The target is a type II toxin-antitoxin system RelE/ParE family toxin from Roseospira navarrensis.

Target sequence, possibly one domain of the protein: MRGRGRSRRSPVAESALRWASPALKALKAMPNPVRETVSFALVQARMGLTHLKAKPMKGLGPGVFEVALTHKGDAYRLIYTTRVEGVVFVAHCFVKKSTSGIKTPKHIIDAAEQRLKNF

Starting nanobody (VHH), numbered sequentially along the chain: EVQLVESGGGLVQAGGSLRLSCAASGRTYSIYYVGWFRQAPGKERTFVARINWIIRTTYYADSVKGRFTISRDNAKNTVYLQMNSLKPEDTAIYYCAALRPNFSGGYTIYWGQGTQVTVSS

A model of the two together, with the target as the first chain:
């Protein structure tokens, strides 16, 4: 690296995947196919890649993504951020019942926002 | 880049047990699966077991279900294959493999050097 650049490369350690405790608990309760896809998306995020089903959540600031998955009629969501270099932080993981087929509920967004401030 | 080092192979009597280890180093944050494969003399390499690096879900080949257990140490980048009720048919070189996601949704595979398991009758 030339010494005049402002960019820095930070190593990514094993503990770079961080979880809000309720998000990890929720993921452990999900069906295995959902958990497998979530884990794939998170490994991609740790590599600086973005899963095909991950979309930016612009209302929560830059570097925040939502992964939307469907399994047996239920919608599953994962909210994570890469805004801190070298860290992937999972702020929320939840099931959205099929009867509420619109945007992520406000209380979920608020919970994710609070966790994003405190990690 | 991920490096894998297998250990724990050896000679064992039929009905016995062995525990293989696969120590991962390098960019281990990029690992999606770690698996064990085996290659008997004159045969193609075949799947034995895999574990998801993060969520620890497991899959086994039918030929080893109930006898082999794959697991991961929480504090170390090490995956184990506990092999019980070993049969002469389990004789093979056992290879550890790490599967890393690539840009297009497929995998890059990193292989270890292999460890010999010999089960005598």
């Amino acid at each position: 690296m030339r010494g005049r650049g402002r960019s820095r490369r930070s190593p990514v350690a094993e503990s770079a995947l961080r979880w809000a405790s309720p998000a990890l608990k929720a993921l452990k309760a999900m069906p295995n196919p959902v958990r497998e896809t979530v884990s794939f998306a998170l490994v991609q995020a740790r590599m600086g890649l973005t899963h095909l089903k991950a979309k930016p959540m612009k209302g929560l600031g830059p570097g925040v993504f939502e992964v939307a998955l469907t399994h047996k009629g239920d919608a599953y969501r994962l909210i994570y951020t890469t805004r801190v270099e070298g860290v992937v932080f999972v702020a929320h993981c939840f099931v959205k019942k099929s009867t509420s087929g619109i945007k992520t509920p406000k209380h979920i967004i608020d919970a994710a926002e609070q966790r994003l401030k405190n990690f | 880049e991920v490096q894998l080092v297998e250990s724990g192979g050896g000679l064992v009597q039929a009905g016995g047990s062995l525990r293989l280890s696969c120590a991962a180093s390098g960019r281990t944050y990029s690992i999606y699966y770690v698996g064990w494969f085996r290659q008997a003399p004159g045969k193609e390499r075949t799947f034995v077991a895999r574990i998801n690096w993060i969520i620890r879900t497991t899959y086994y080949a039918d030929s080893v279900k109930g006898r082999f257990t794959i697991s991961r140490d929480n504090a170390k980048n090490t995956v184990y294959l506990q092999m019980n009720s070993l049969k002469p048919e389990d004789t093979a070189i056992y290879y550890c493999a790490a599967l890393r996601p690539n840009f297009s949704g497929g995998y890059t595979i990193y292989w270890g050097q292999g460890t010999q398991v010999t089960v005598s009758s």

All structures and binding outcomes described here are computed, not measured.

The first mutant, S30R, edits a CDR1 serine that rests against target M47. It is expected to be a much weaker binder than the baseline, the best design so far and at this point the starting nanobody. No reliable pose emerges, and the long, charged arginine may simply not fit beside the methionine.

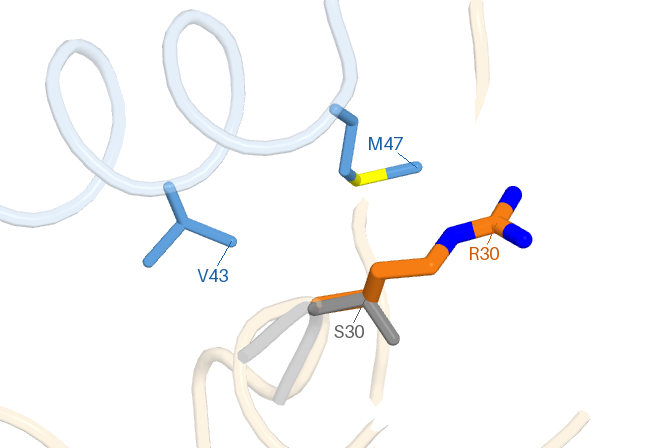
S30R overlaid on the baseline pose near target V43 and M47, with the old side chain in gray, the new one in orange and target residues in blue. Each close-up shows one of several predicted models, with close polar atoms joined by dashes; a bond that most other predictions lack is treated as absent in the text.

I54V changes a CDR2 isoleucine that contacts target L17 and V43. Predicted affinity is far lower, and the model cannot place the mutant with confidence. Valine is only one carbon smaller, so this hydrophobic patch may need the full reach of the larger side chain.

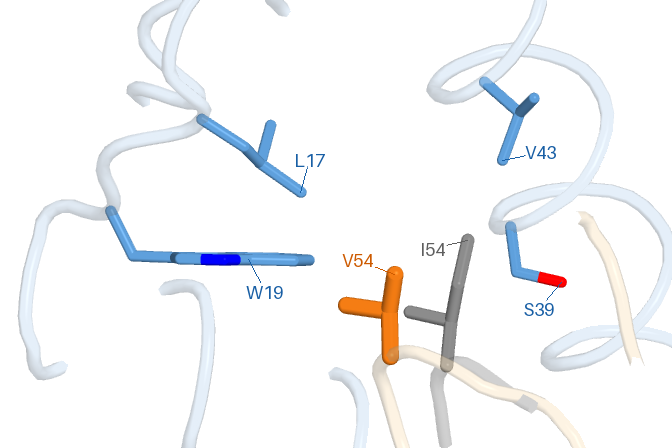
I54V with target L17, W19, S39 and V43.

In CDR2, T57R replaces a threonine that hydrogen bonds to target E36. The edit is predicted to impair binding severely. Arginine could in principle form a salt bridge with the glutamate, but no dependable complex results. The spacing probably suits a short hydroxyl side chain better.

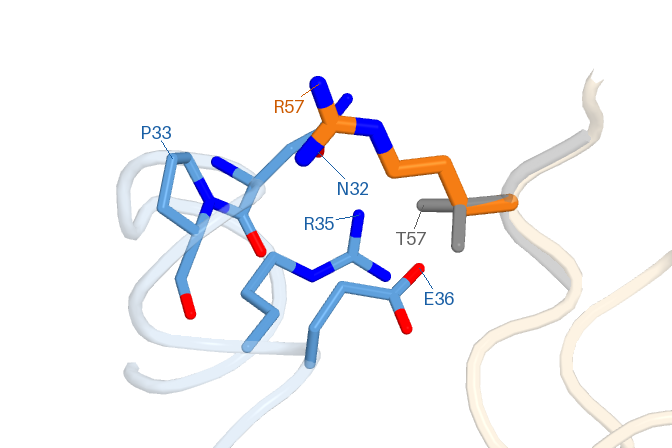
T57R overlaid on the baseline pose near target N32, P33, R35 and E36.

I55D alters the CDR2 isoleucine lying against target R35, E36 and S39. This mutant underperforms badly in silico, and its position on the target is uncertain. Although R35 offers a positive charge, aspartate gives up nonpolar surface and may be repelled by E36.

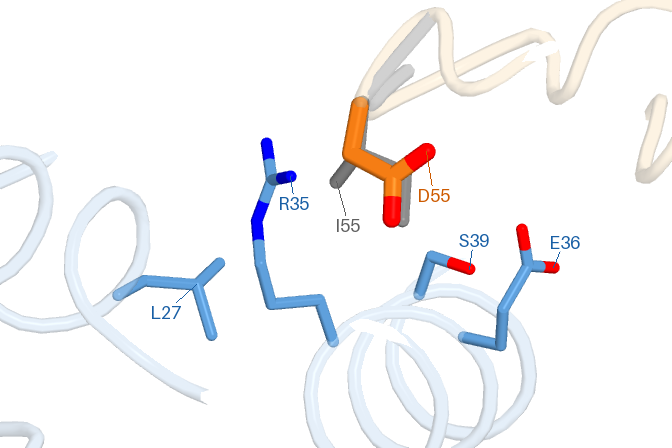
I55D overlaid on the baseline pose near target L27, R35, E36 and S39.

P101F edits a CDR3 proline nestled among target F40, V43, Q44 and M47. The change is expected to hurt greatly, and it yields no trustworthy pose. Phenylalanine matches the largely hydrophobic surroundings, but it is probably too bulky and lacks proline's restraint on the loop backbone.

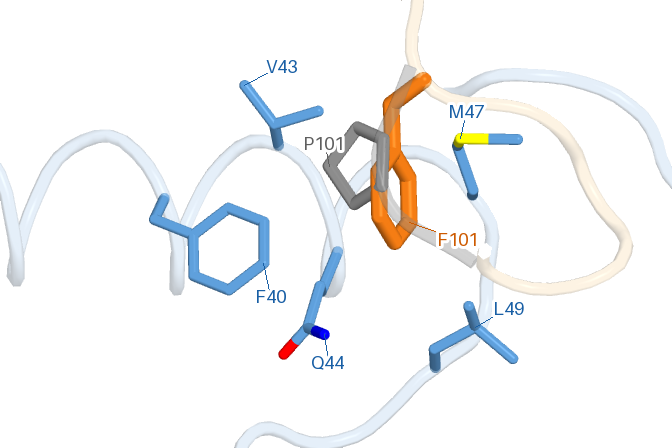
P101F with target F40, V43, Q44, M47 and L49.

Y32M replaces a CDR1 tyrosine that hydrogen bonds to both the side chain and backbone of target E36 and lies against S39 and F40. Predicted affinity is lower, with the binding mode left unresolved. Methionine keeps hydrophobic character, but the loss of the ring and hydroxyl likely outweighs that.

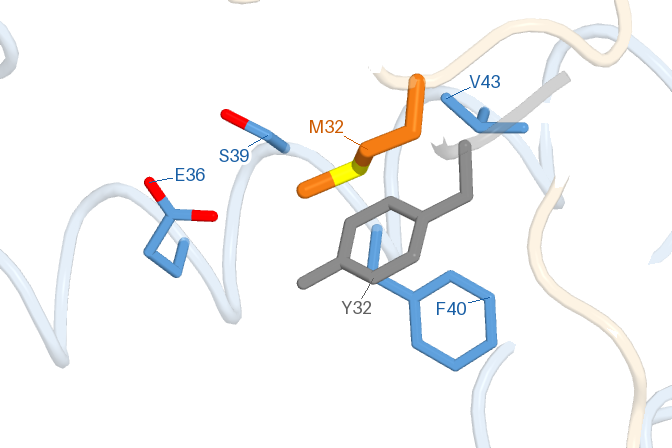
Y32M with target E36, S39, F40 and V43.

Y32Q puts an amide in place of the same tyrosine, beside target E36, S39 and F40. The mutant is expected to be a weaker binder, again without a credible pose. Glutamine can donate hydrogen bonds, which suggests that the tyrosine's rigid shape and aromatic surface matter as well.

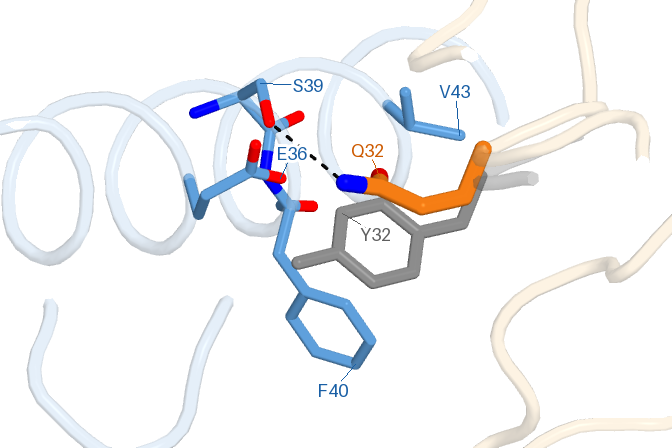
Y32Q with target E36, S39, F40 and V43.

S30T adds a methyl group to the serine touching target M47. It outperforms the baseline in silico. T30 keeps the M47 contact, while binder Y29 gains a contact with target A13 and leaves M47, and binder I54 loses V43. A small increase in bulk may seat CDR1 more favorably where arginine is too large. S30T is carried forward into the baseline.

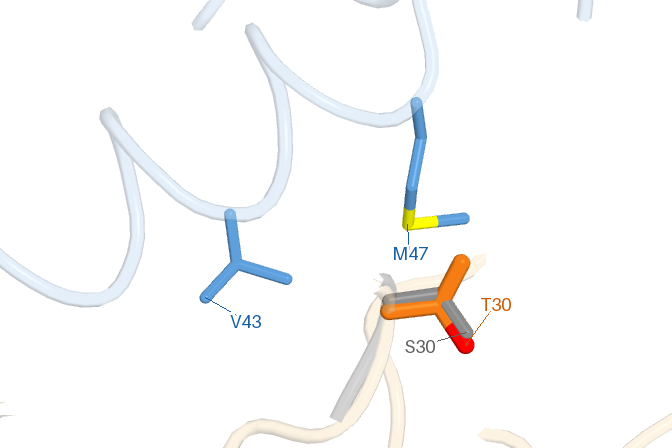
S30T with target V43 and M47.

Y29T shortens a CDR1 tyrosine that now hydrogen bonds to the backbone of target A13 and contacts A13, S15 and R46. Binding is predicted to be strongly impaired, and no convincing complex forms. Threonine retains a hydroxyl but is probably too short to span these residues.

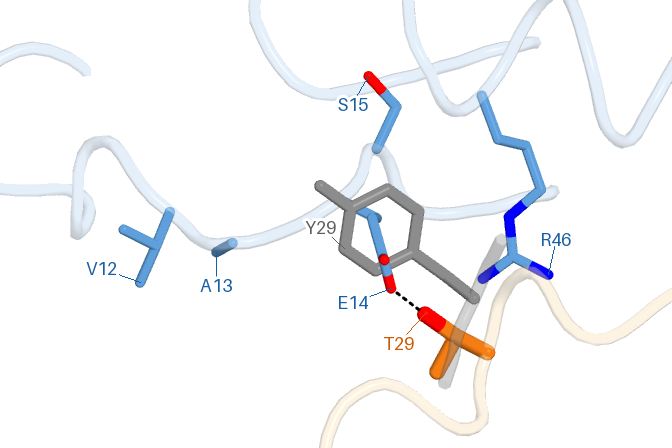
Y29T with target V12, A13, E14, S15 and R46.

T57K substitutes lysine for the threonine bonded to target E36. Predicted affinity falls steeply, and the pose is unreliable. As with arginine, a complementary charge does not seem to compensate for losing a compact hydrogen bond donor.

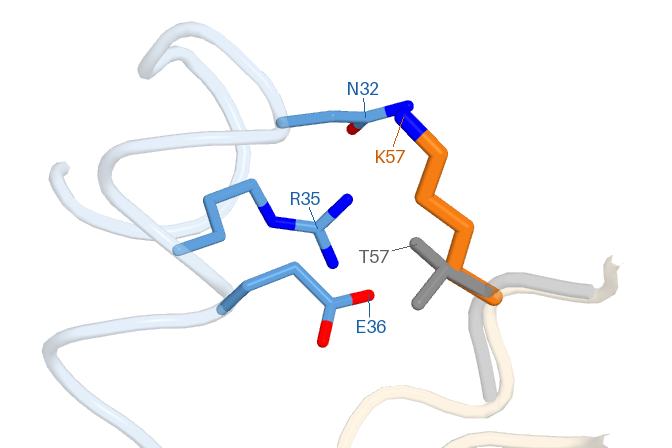
T57K overlaid on the baseline pose near target N32, R35 and E36.

Y32E introduces an acid where the tyrosine bonds to target E36 and meets S39 and F40. This is expected to be a far weaker binder, and the model does not settle on a placement. The penalty exceeds that of methionine or glutamine, plausibly because repulsion from E36 adds to the loss of the ring.

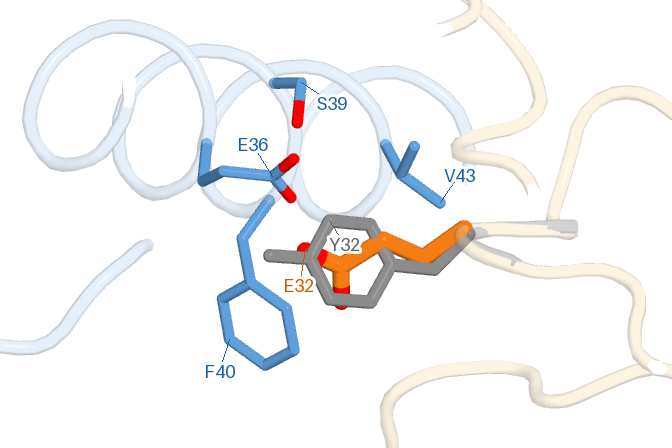
Y32E overlaid on the baseline pose near target E36, S39, F40 and V43.

I55T makes the side chain next to target R35, E36 and S39 smaller and more polar. The edit is expected to hurt substantially, leaving the docking in doubt. Threonine is neutral, so charge alone is unlikely to explain the earlier aspartate result. Both edits remove nonpolar bulk that probably covers the hydrocarbon portions of R35 and E36.

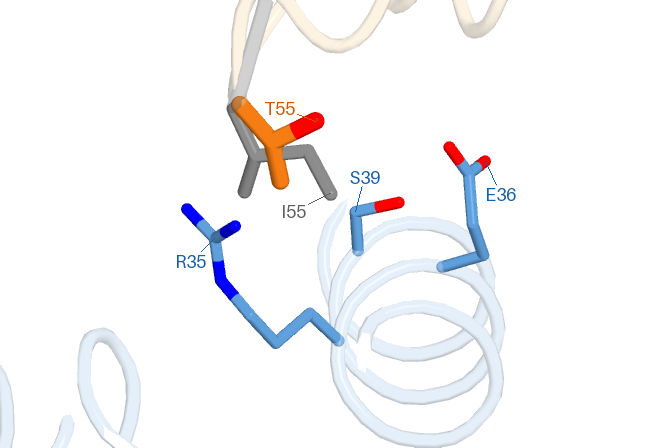
I55T overlaid on the baseline pose near target R35, E36 and S39.

P101D places a carboxylate at the proline's site among target F40, V43, Q44 and M47. The mutant underperforms by a wide margin in silico and has no well-defined pose. Burying a charge here is probably costly. Together with the phenylalanine result, this points to a need for a compact, rigid, nonpolar residue.

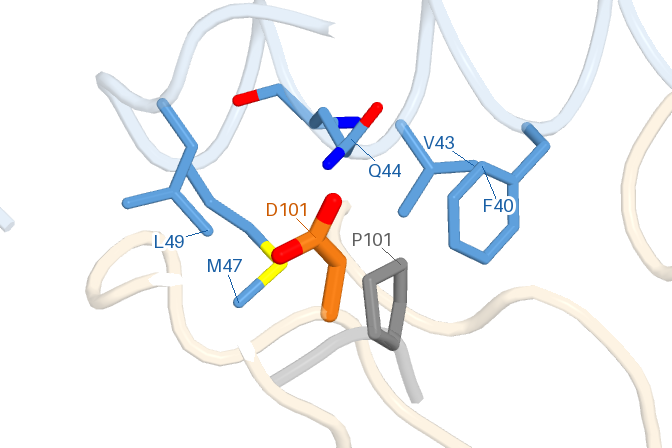
P101D overlaid on the baseline pose near target F40, V43, Q44, M47 and L49.

N52H edits a CDR2 asparagine that lies against target E36 and hydrogen bonds to it and to S39. Predicted affinity is much lower, and the complex cannot be modelled reliably. Histidine can also form hydrogen bonds, but its larger ring may not reproduce the amide's geometry.

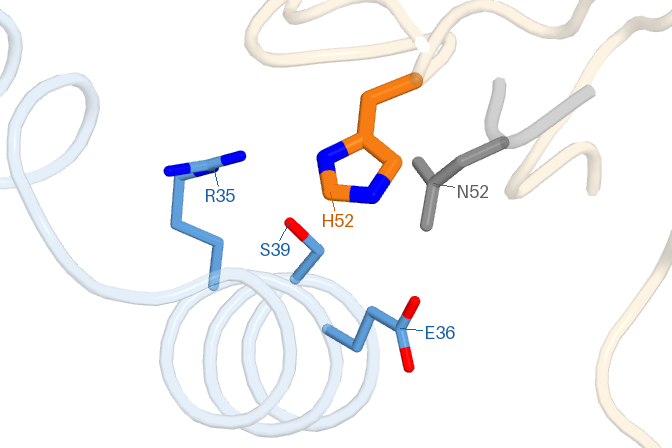
N52H with target R35, E36 and S39.

Y29L replaces the tyrosine that bonds to the target A13 backbone and touches A13, S15 and R46. It is predicted to impair binding. L29 contacts R46 and hydrogen bonds to it through the backbone, but no longer reaches A13 or S15. Binder T30 gains contact and a hydrogen bond with target E14, and binder I54 regains V43, while binder Y32 loses its bond to the E36 side chain. Leucine seems to preserve more of the fit than threonine, though neither has tyrosine's reach.

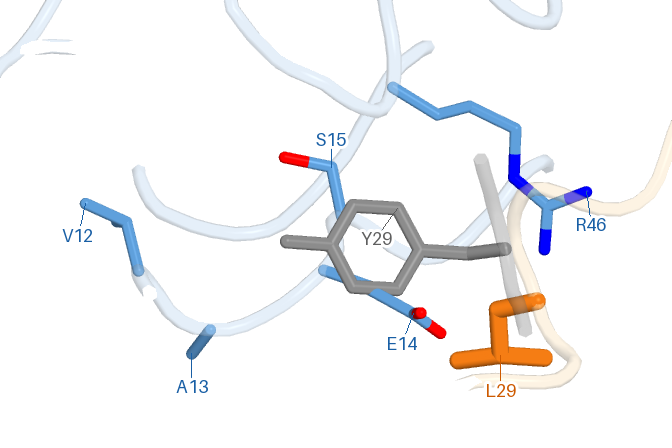
Y29L with target V12, A13, E14, S15 and R46.

F103S exchanges a CDR3 phenylalanine touching target L49 for serine. The mutant is expected to be a stronger binder. S103 still contacts L49, and neighboring binder N102 gains a backbone hydrogen bond to target Q44. Removing the ring may let the loop settle closer to the target helix. F103S joins S30T in the baseline.

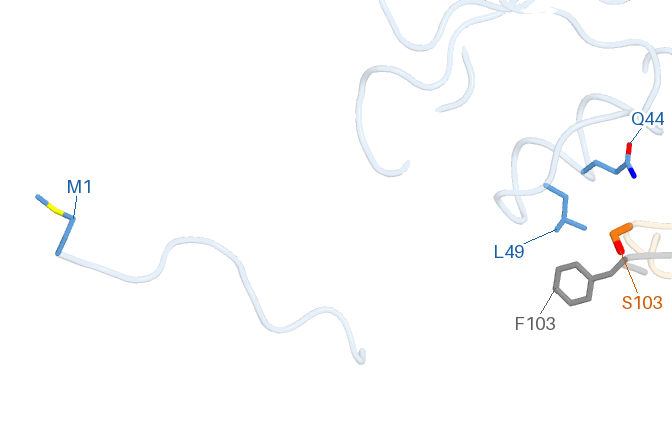
F103S with target M1, Q44 and L49.

T30L enlarges the threonine resting on target M47. This edit is expected to hurt considerably, and no reliable binding mode is found. Leucine would ordinarily pair well with methionine, so its result and arginine's suggest that position 30 has room only for a small side chain, perhaps preferably one with a hydroxyl.

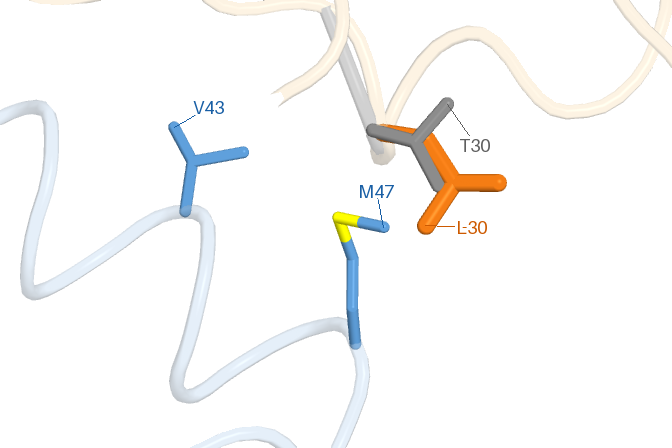
T30L overlaid on the baseline pose near target V43 and M47.

S104R changes a CDR3 serine that has no consistent contact with the target. Predicted affinity is higher. R104 only grazes target L52, and binder Y59 loses a contact with target E36, so the contacts do not explain the gain. S104R is added to the baseline.

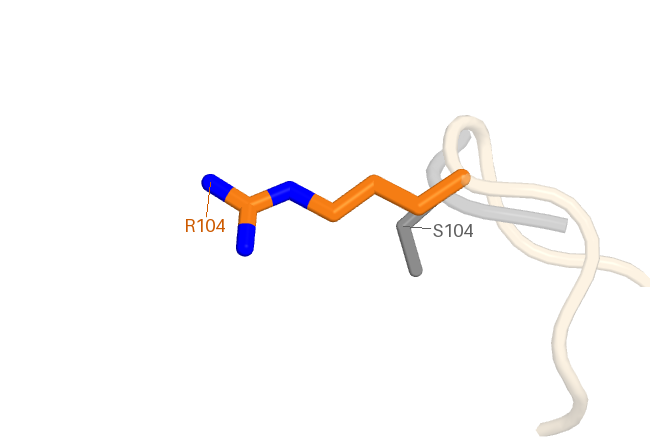
S104R, with no target residue close enough to be drawn.

I54L swaps the isoleucine touching target L17 for its isomer. The mutant performs about the same as the baseline in silico. L54 keeps L17 and also meets target S39. Given the valine result, size appears to matter more here than branching pattern. The baseline retains I54.

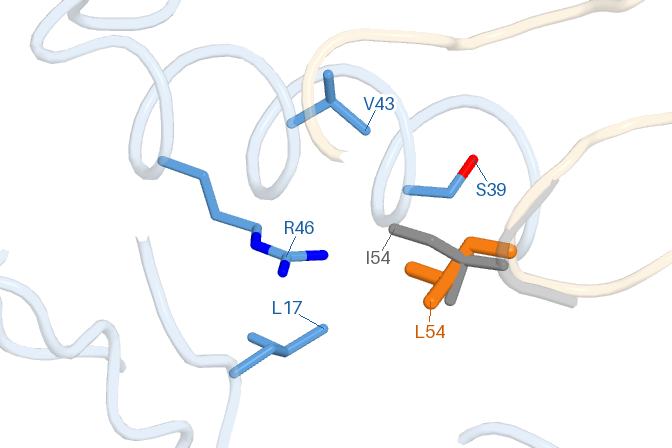
I54L with target L17, S39, V43 and R46.

The best design overall is S30T+F103S+S104R. It has a confidently modelled interface and is expected to be a much stronger binder than the starting nanobody.

Final sequence: EVQLVESGGGLVQAGGSLRLSCAASGRTYTIYYVGWFRQAPGKERTFVARINWIIRTTYYADSVKGRFTISRDNAKNTVYLQMNSLKPEDTAIYYCAALRPNSRGGYTIYWGQGTQVTVSS

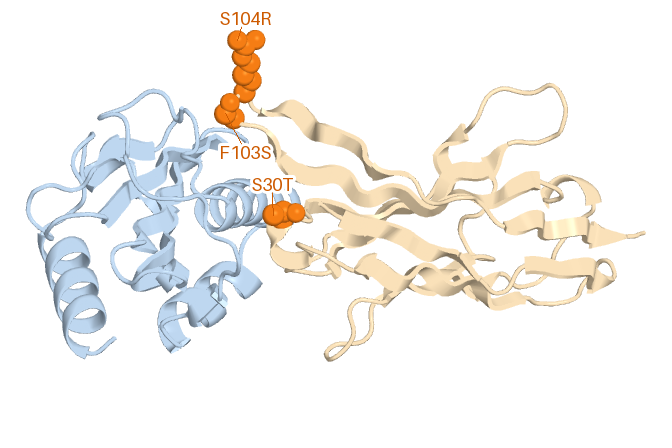
The final complex, with the target in pale blue, the binder in pale orange and the side chains that differ from the start as orange spheres.

The predictions favor a binder that closely follows the target helix running from N32 to M47. Target E36 is the polar center, accepting hydrogen bonds from binder Y33 and T57 and, at its backbone, from Y32, while binder N52 bonds to nearby target S39. Neutral donors of the right shape are preferred here: tyrosine at 32, asparagine at 52 and threonine at 57. Acids at 32 or 55, long basic side chains at 57 and histidine at 52 are all strongly disfavored.

The nonpolar contacts appear just as sensitive to size. The models favor proline at binder position 101 against target F40 and V43, isoleucine or leucine at 54 against L17, and isoleucine at 55 over R35 and E36. Shrinking 54 or 55, or placing a large ring or an acid at 101, is best avoided. Binder R100 and Y107 also contact target M47 and F40, respectively, but like Y33 they are untested.

Toward the edges, the predictions favor tyrosine at binder position 29 to bridge the target's A13–S15 loop and R46, and a small residue at 30 beside M47, with threonine the best of those tried. In CDR3, serine is preferred to phenylalanine at 103 next to target L49, and arginine is favored at 104 for reasons that remain unclear.